The target is a PRC-barrel domain-containing protein from Bradyrhizobium, or possibly one domain of it.

Target sequence: MMVKATTGPHQLIASDHVVGMAVRRPNGAVLGHIEWLMIDKASGKVLNAVLSVGGFLGSRTNLIPLPWGRLRYNPKHDSYELDIEDDELRRAPSFRADEDFDWSDRTQEAALHRFHGVAPYWEGA

The starting binder was a 63-residue minibinder: GLGALVIRAYPLSDDERRSDDAALERRLRDLRDRQAKRFNVPVEDVSVFRHGDRIWVEVDLPS

The predicted pose of the binder on its target:
């Protein structure tokens, strides 16, 4: 089980506390929750969280991959915050909960990283 | 890179918490098969286990 270690008020958090945790805007409005984590096997670091966002875009639940650095833990609400504008959220690469995302296709995953301004974890050679 | 590990969880219902071992084993196997299909990996690259009140899934994605 993976835990994030940071310096500051909360140095460690258990992954079973993170998966399922609410994600809110800075104003407190609920956007959704963390559906799963993606961890780089070589480093052991959490690279991405996949959010489940429902109702925001109408009747359908969307899964939105985000680089871990976009989320800030707020201990006052025991939740994560995502400061994202509505237009940015609508444009974010996403997939529906019932759709397959080809995780073997680096082109699709690279587009997720480029949208959020984060270098893909496999590019370093 | 060695690729990535996906970590996710599903809640158990009250009935499923009280299920016998055979019923729980079937649910774990079904979930493993569905996750393997969803992530396009062999079933042996998916681990599914109960921990507490949740079923945990780990998916081993190749580089």

The target's site centred on a strand running from Glu35 to Asp40, with Lys41 and Ala42 in the following loop. Around it lay Ser15 and Asp16 in a helix, Leu47 in another strand, and the loop residues Val19, Ala97, Asp100, Trp103 and Tyr121. The binder's first strand paired with the central strand through backbone hydrogen bonds, while its second helix and third strand added side-chain contacts.

All structures and all effects on binding were computed, not measured. Each round made replacements in the best binder so far, called the parent.

## Round 1: positions 3, 8, 54 and 61

This round combined G3E, R8T, R54P and L61D. Binder Gly3 and Leu61 had made backbone hydrogen bonds to target Lys41, Arg8 had salt-bridged target Glu35 and lain against Trp36, and Arg54 had hydrogen-bonded to the backbone of target Asp16 and Val19. Predicted binding was greatly reduced, with no reliable pose. Losing both arginines probably removed polar anchors, and proline may also have disrupted the third strand.

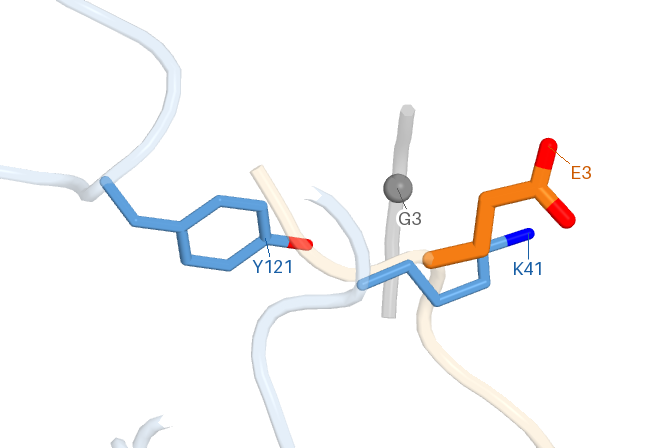
G3E overlaid on the parent's pose near target Lys41 and Tyr121, with the old side chain gray, the new one orange and target residues blue. Each close-up shows one of several predicted models, with close polar atoms joined by dashes; the discussion ignores those that don't recur across predictions.

## Round 2: positions 4, 22 and 51

The replacements were A4I, A22D and H51R. Binder Ala4 had rested on target Tyr121, His51 had grazed target Asp16, and Ala22 had no steady partner. The variant ranked higher and became the parent.

Ile4 reached target Met38, Ile39 and Asp40 as well as Tyr121, and Arg51 formed a salt bridge with target Asp16. Asp22 stayed off the interface. Binder Leu5 gained contact with target Lys41, while Leu61 lost its hydrogen bond there. Fuller hydrophobic packing and the new charge pair could both have helped.

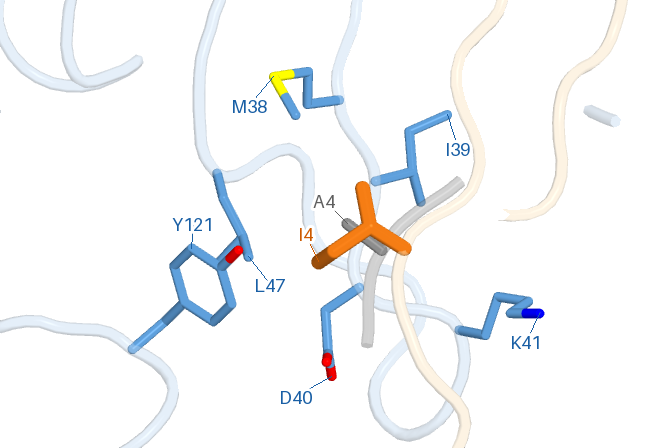
A4I among target Met38, Ile39, Asp40 and Tyr121.

## Round 3: positions 37 and 51

K37Y was paired with R51H. Binder Lys37 had only brushed target Asp100, whereas Arg51 held the salt bridge to target Asp16. The pair was predicted to be severely damaging, and no dependable complex emerged. Both replacements withdrew positive charge from near an aspartate. The starting design had docked with His51, however, so the tyrosine may have shared the blame.

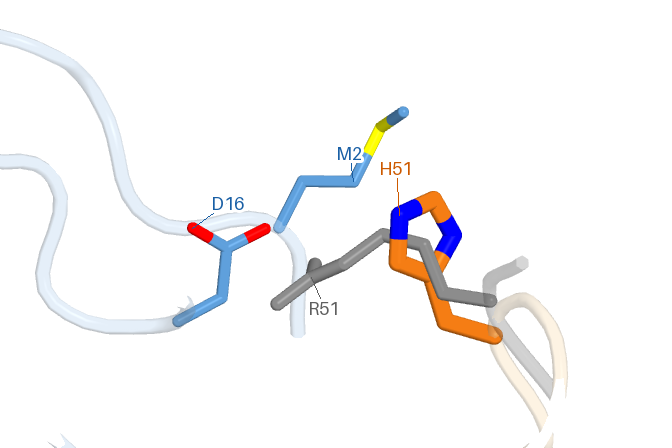
R51H near target Met2 and Asp16.

## Round 4: positions 4 and 60

Next came I4L and D60E. Binder Ile4 had touched target Met38, Ile39, Asp40 and Tyr121, and Asp60 had paired with target Lys41. The modelled interface deteriorated sharply. Glu60 kept the salt bridge, but Leu4 reached only target Met38 and Tyr121. That suggests shape mattered at position 4, where isoleucine's branch near the backbone also suits a strand.

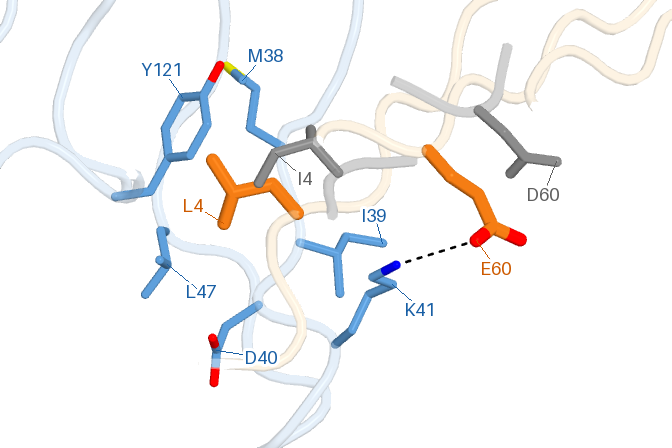
I4L and D60E with target Met38, Ile39, Lys41 and Tyr121.

## Round 5: positions 6 and 8

V6W and R8N altered two residues on the pairing strand. Binder Val6 had sat against target Trp36 and Met38, and Arg8 against target Trp36 and Glu35, its salt-bridge partner. This design ranked far lower and could not be placed with confidence. Tryptophan was probably too bulky for the valine's space, and asparagine is too short and uncharged to stand in for arginine.

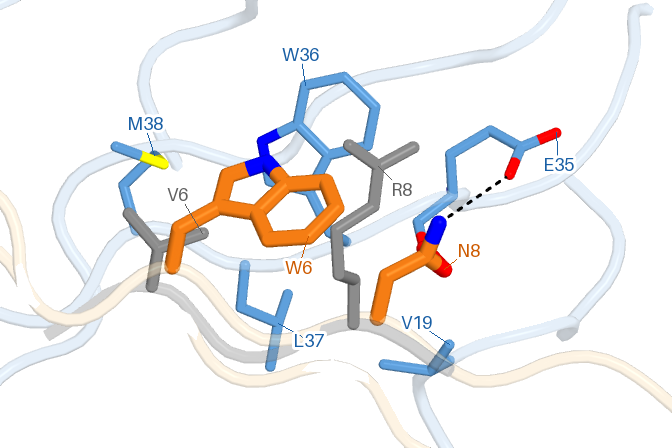
V6W and R8N beside target Glu35, Trp36 and Met38.

## Round 6: positions 8, 37 and 54

R8Y, K37E and R54E replaced three basic residues. Binder Arg8 had engaged target Glu35 and Trp36, Lys37 had lightly touched target Asp100, and Arg54 had bonded to the backbone of target Asp16 and Val19. Predicted binding fell steeply, leaving the pose uncertain. The likely cause was electrostatic, since two glutamates arrived near an already acidic surface.

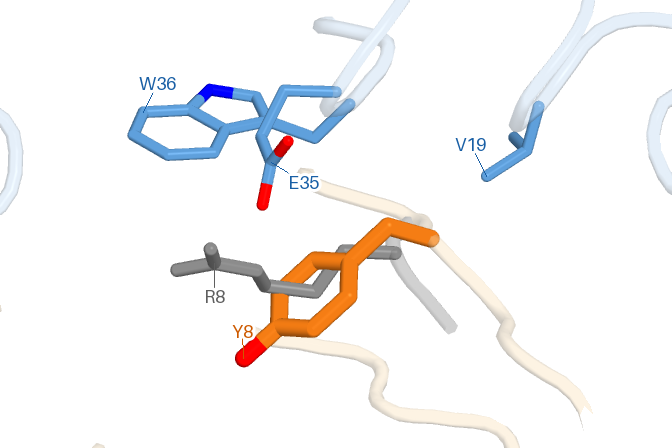
R8Y overlaid on the parent's pose near target Val19, Glu35 and Trp36.

## Round 7: positions 4, 6, 7 and 60

Here I4M, V6K, I7T and D60E came together. Binder Ile4 had covered target Met38 to Asp40 and Tyr121, and Val6 target Trp36 and Met38. Binder Ile7 had made a backbone hydrogen bond with target Leu37 and leaned on Ile39, while Asp60 paired with target Lys41. The combination was predicted to be highly damaging and gave no credible pose. Lysine and threonine presumably made the strand too polar for the hydrophobic residues opposite.

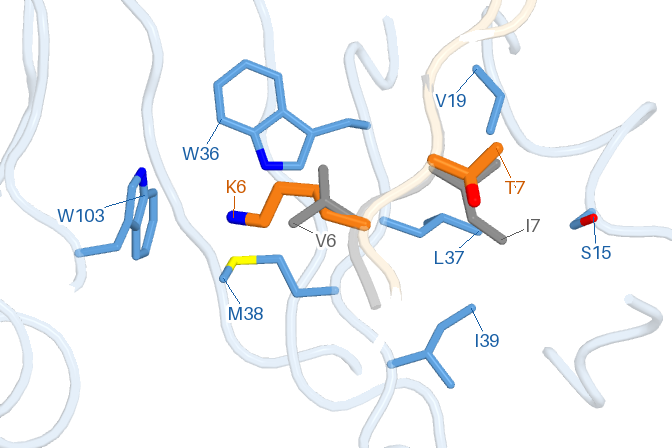
I7T and V6K overlaid on the parent's pose near target Trp36, Leu37, Met38 and Ile39.

## Round 8: positions 7, 39 and 60

The replacements were I7V, F39V and D60Q. Binder Ile7 had met target Leu37 and Ile39, Phe39 had nestled against target Trp36 and Trp103, and Asp60 had salt-bridged target Lys41. The variant ranked much lower, without a trustworthy pose. Two smaller side chains may have left gaps, particularly beside the tryptophans, and glutamine gave up a charge pair.

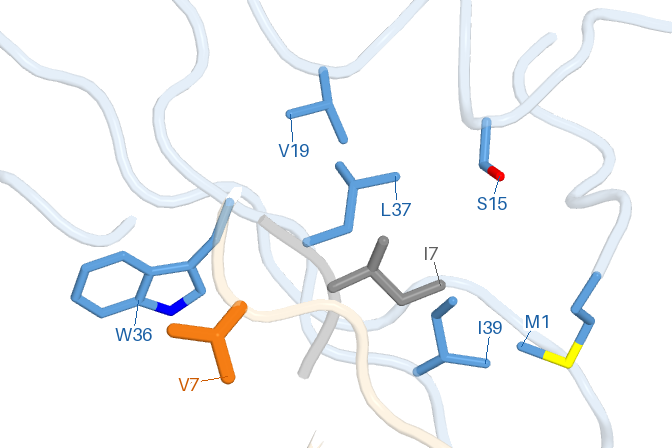
I7V overlaid on the parent's pose near target Ser15, Val19, Leu37 and Ile39.

## Round 9: positions 7, 39 and 54

I7K, F39Y and R54M followed. Binder Ile7 had contacted target Leu37 and Ile39, Phe39 the two target tryptophans, and Arg54 the backbone of target Asp16 and Val19. Predicted binding was strongly reduced, and the docking became unreliable. Lysine put a charge in hydrophobic surroundings, and methionine cannot donate arginine's hydrogen bonds. Either could have masked the effect of the more conservative tyrosine.

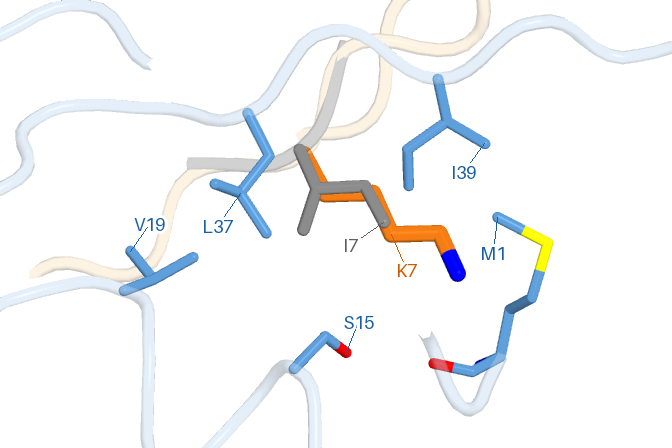
I7K overlaid on the parent's pose near target Val19, Leu37 and Ile39.

## Round 10: positions 6 and 39

V6Y and F39V changed two binder residues that shared target Trp36, with Val6 also touching target Met38 and Phe39 target Trp103. The model deteriorated badly and offered no convincing pose. Moving the aromatic ring from helix to strand plausibly crowded one spot and underfilled the other.

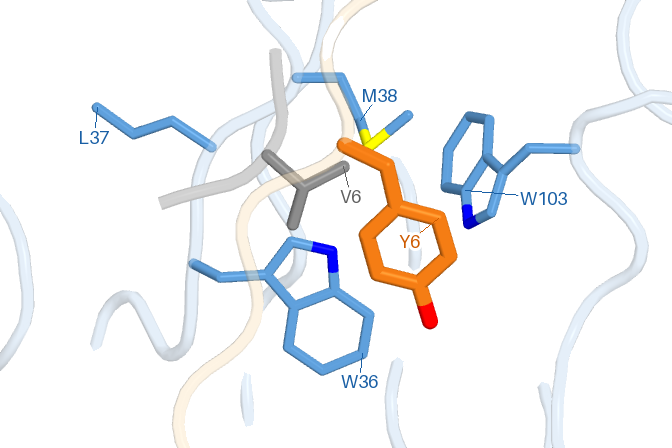
V6Y beside target Trp36, Met38 and Trp103.

## Round 11: positions 2, 7, 38 and 39

This round made L2F, I7L, R38Y and F39R. Binder Leu2 had lain on target Lys41 and Ala42, with a backbone hydrogen bond to the lysine, and Ile7 had met target Leu37 and Ile39. On the binder's helix, Arg38 had bonded to the backbone of target Ala97, and Phe39 had touched both tryptophans. The result ranked far below the parent, with no assured pose. Trading the aromatic ring for a charge was one plausible cause among several.

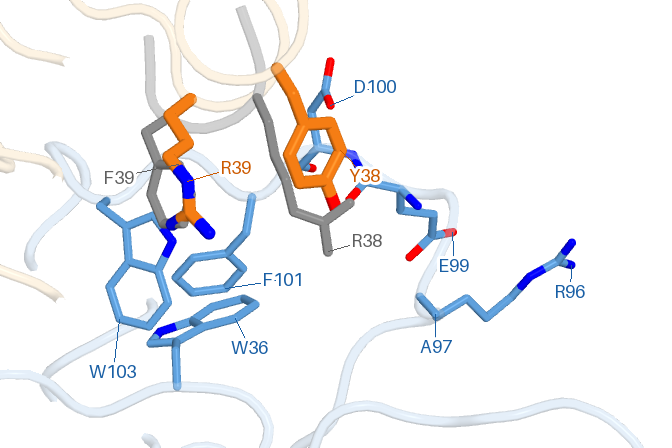
R38Y and F39R overlaid on the parent's pose near target Trp36, Ala97, Asp100 and Trp103.

## Round 12: positions 2, 5, 38 and 39

L2V, L5K, R38E and F39P were tried together. Binder Leu2 had contacted target Lys41 and Ala42, and Leu5 target Lys41 and the Ile39 backbone. Binder Arg38 had reached target Ala97, and Phe39 target Trp36 and Trp103. These were predicted to be very damaging, and the pose was unresolved. Proline probably distorted the helix, while both new charges approached like charges on the target.

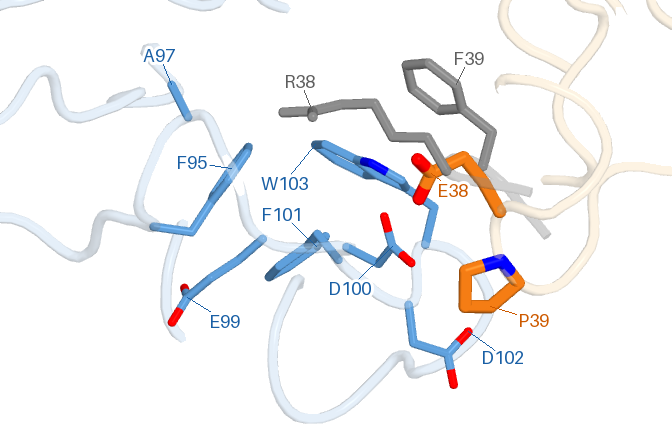
R38E and F39P overlaid on the parent's pose near target Ala97, Glu99, Asp100 and Trp103.

## Round 13: positions 4, 5 and 56

The replacements were I4V, L5M and W56V. Binder Ile4 had spanned target Met38 to Asp40 and Tyr121, Leu5 had met target Ile39 and Lys41, and Trp56 had covered target Asp16 and Val19. Predicted binding was reduced.

Met5 kept the leucine's contacts, but Val4 retained only target Met38 and Val56 only target Asp16. Binder Leu2 also stopped packing on target Lys41. New contacts from binder Ile7 to target Ser15 and binder Ala9 to target Val19 apparently did not make up for the smaller side chains.

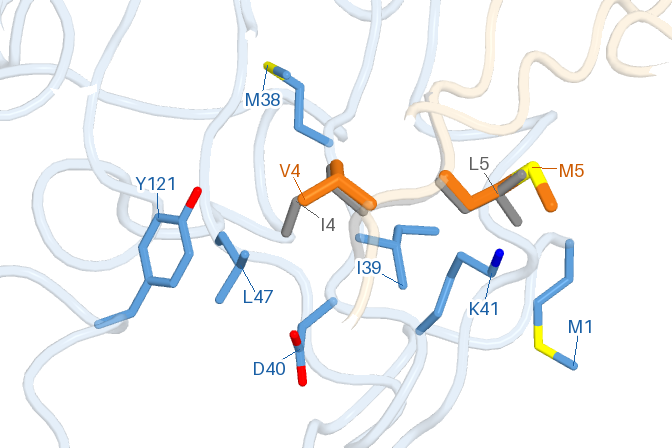
I4V and L5M with target Met38, Ile39, Lys41 and Tyr121.

## Round 14: positions 10 and 38

Y10F accompanied R38Q. Binder Tyr10 had no steady partner, and Arg38 had hydrogen-bonded to the backbone of target Ala97. The pair was predicted to be advantageous and was carried forward. Phe10 still made no steady contact, and Gln38 merely skimmed target Trp36, Ala97, Glu99 and Asp100. The contacts did not explain the gain.

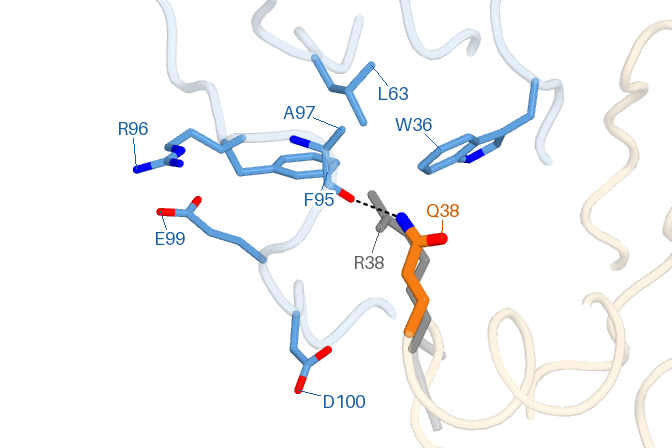
R38Q near target Trp36, Ala97, Glu99 and Asp100.

## Round 15: positions 7, 9, 38 and 60

This variant carried I7L, A9G, Q38K and D60S. Binder Ile7 had met target Leu37 and Ile39, and Asp60 had paired with target Lys41. Binder Ala9 had grazed target Val19 and Glu35, and Gln38 target Trp36 and the Ala97 loop. Predicted binding was essentially unchanged, so the parent was kept.

Leu7 preserved the backbone bond but packed against target Ser15 and Val19, which Gly9 also grazed. Lys38 lay on target Trp36 and bonded to the Glu99 backbone, Ser60 hydrogen-bonded to target Lys41, and binder Lys37 gained a salt bridge to target Asp100. Binder Leu5 and Arg8 each lost some packing. Gains and losses seem to have balanced.

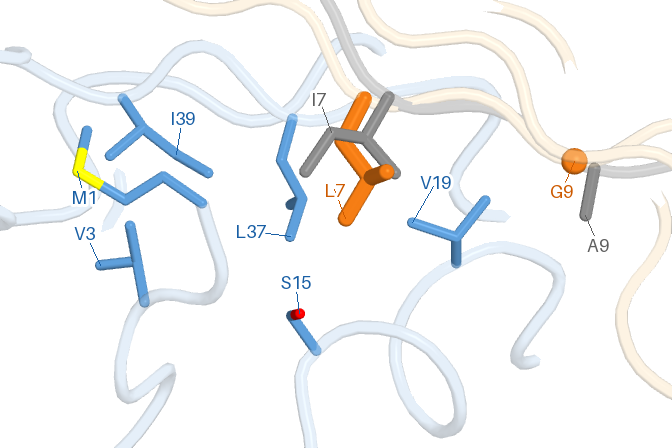
I7L and A9G near target Ser15, Val19, Leu37 and Ile39.

## Round 16: positions 4, 38 and 48

I4V, Q38R and V48A came next. Binder Ile4 had touched target Met38 to Asp40 and Tyr121, Gln38 had skimmed target Trp36 and the Ala97 loop, and Val48 had no steady partner. The design ranked lower. Arg38 recovered its bond to target Ala97 and Ala48 stayed off the interface, but Val4 again reached only target Met38. Thinner packing there was a likely contributor, though the return to Arg38 may also have counted.

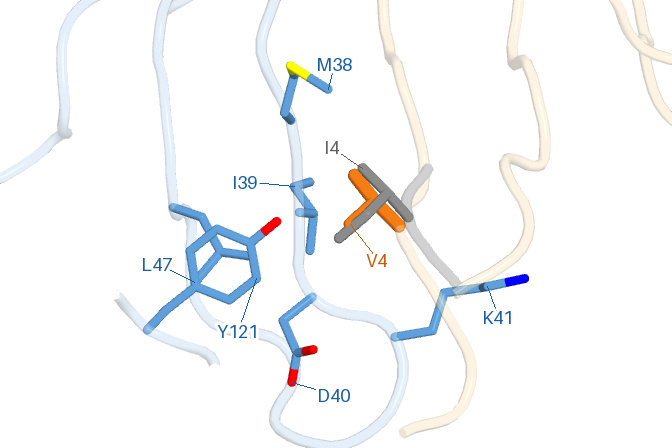
I4V among target Met38, Ile39, Asp40 and Tyr121.

## Round 17: positions 1, 40, 45 and 58

The replacements were G1S, N40K, D45N and E58N. Of the old binder residues, only Glu58 had a steady contact, with target Met1. The modelled interface improved, and this became the parent.

Lys40 now lay against target Asp100, and binder Leu2 gained a backbone hydrogen bond to target Lys41. The other three new residues had no steady partners. Adding a lysine and removing two acids may have suited the acidic target, though no single replacement could be credited.

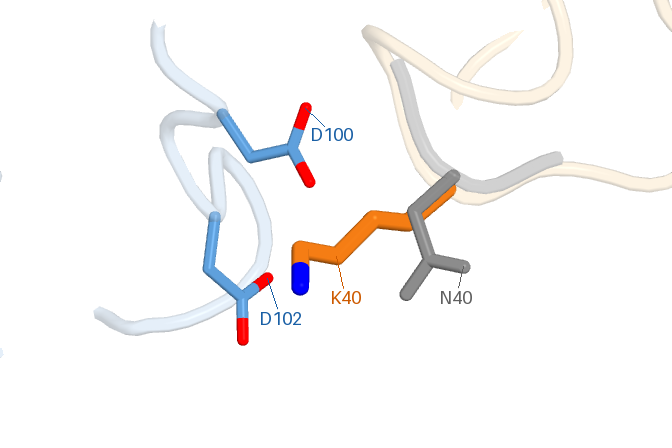
N40K near target Asp100 and Asp102.

## Round 18: positions 5, 39, 40 and 61

This round combined L5Y, F39R, K40R and L61M. Binder Leu5 had met target Ile39 and Lys41, Phe39 target Trp36 and Trp103, Lys40 target Asp100, and Leu61 target Trp103. Predicted binding was heavily reduced.

Tyr5 kept the old contacts, but Arg39 held only target Trp36, Arg40 shifted to target Ser104, and Met61 just brushed target Lys41 and Tyr121. Target Trp103 thus lost both hydrophobic partners, which probably accounted for much of the drop.

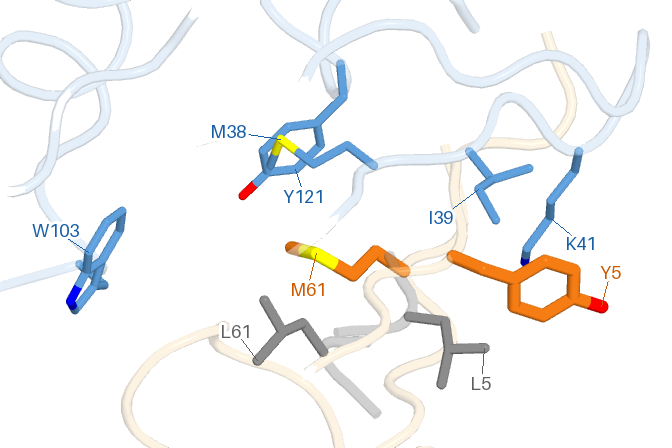
L5Y and L61M near target Ile39, Lys41, Trp103 and Tyr121.

## Round 19: positions 60 and 61

D60E was paired with L61N. Binder Asp60 had salt-bridged target Lys41, and Leu61 had rested on target Trp103. The replacements were predicted to be tolerated, and the parent stayed.

Glu60 kept the salt bridge, Asn61 only grazed target Lys41, and binder Ile4 lost touch with target Ile39. Leu61 therefore seemed dispensable while Phe39 remained. Tolerance of Glu60 also pointed toward I4L as the costlier replacement in round 4.

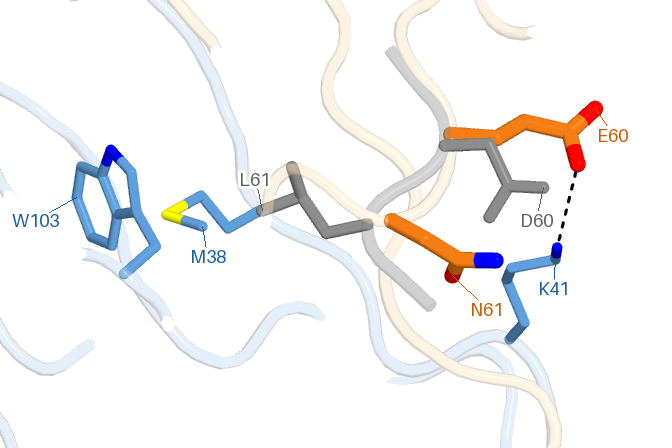
L61N and D60E near target Met38, Lys41 and Trp103.

## The resulting design

The best design came from round 17. It carried G1S, A4I, Y10F, A22D, R38Q, N40K, D45N, H51R and E58N, had a confidently predicted interface, and ranked far above the start.

Final sequence: SLGILVIRAFPLSDDERRSDDDALERRLRDLRDRQAKQFKVPVENVSVFRRGDRIWVNVDLPS

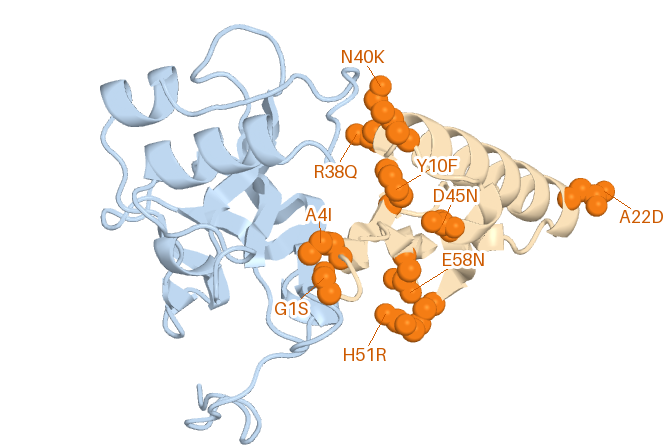
The final complex, with the target pale blue, the binder pale orange and side chains that differ from the start as orange spheres.

## What this target wants

The predictions favor a binder strand whose backbone bonds, from positions 2, 3, 5 and 7, run along target Leu37, Ile39 and Lys41. Its preferred side chains are isoleucine at 4 over target Met38, a compact valine at 6 against target Trp36 and Met38, and isoleucine or leucine at 7. Large aromatics are favored beside it, with binder Phe39 against the two target tryptophans and Trp56 over target Asp16 and Val19.

Around this core, the models favor positive charge: binder Arg8 at target Glu35, Arg51 at target Asp16, Arg54 at the nearby backbone, and Lys40 near target Asp100. Binder position 60 accepted an acid or serine facing target Lys41, and positions 38 and 61 allowed some variety.

The predictions argue against bulk at binder position 6, lysine in the strand's hydrophobic stretch, smaller residues at 4, 39 or 56, acids facing the acidic patches, and proline within helix or strand. Since replacements always came in groups, each of these preferences remains an inference.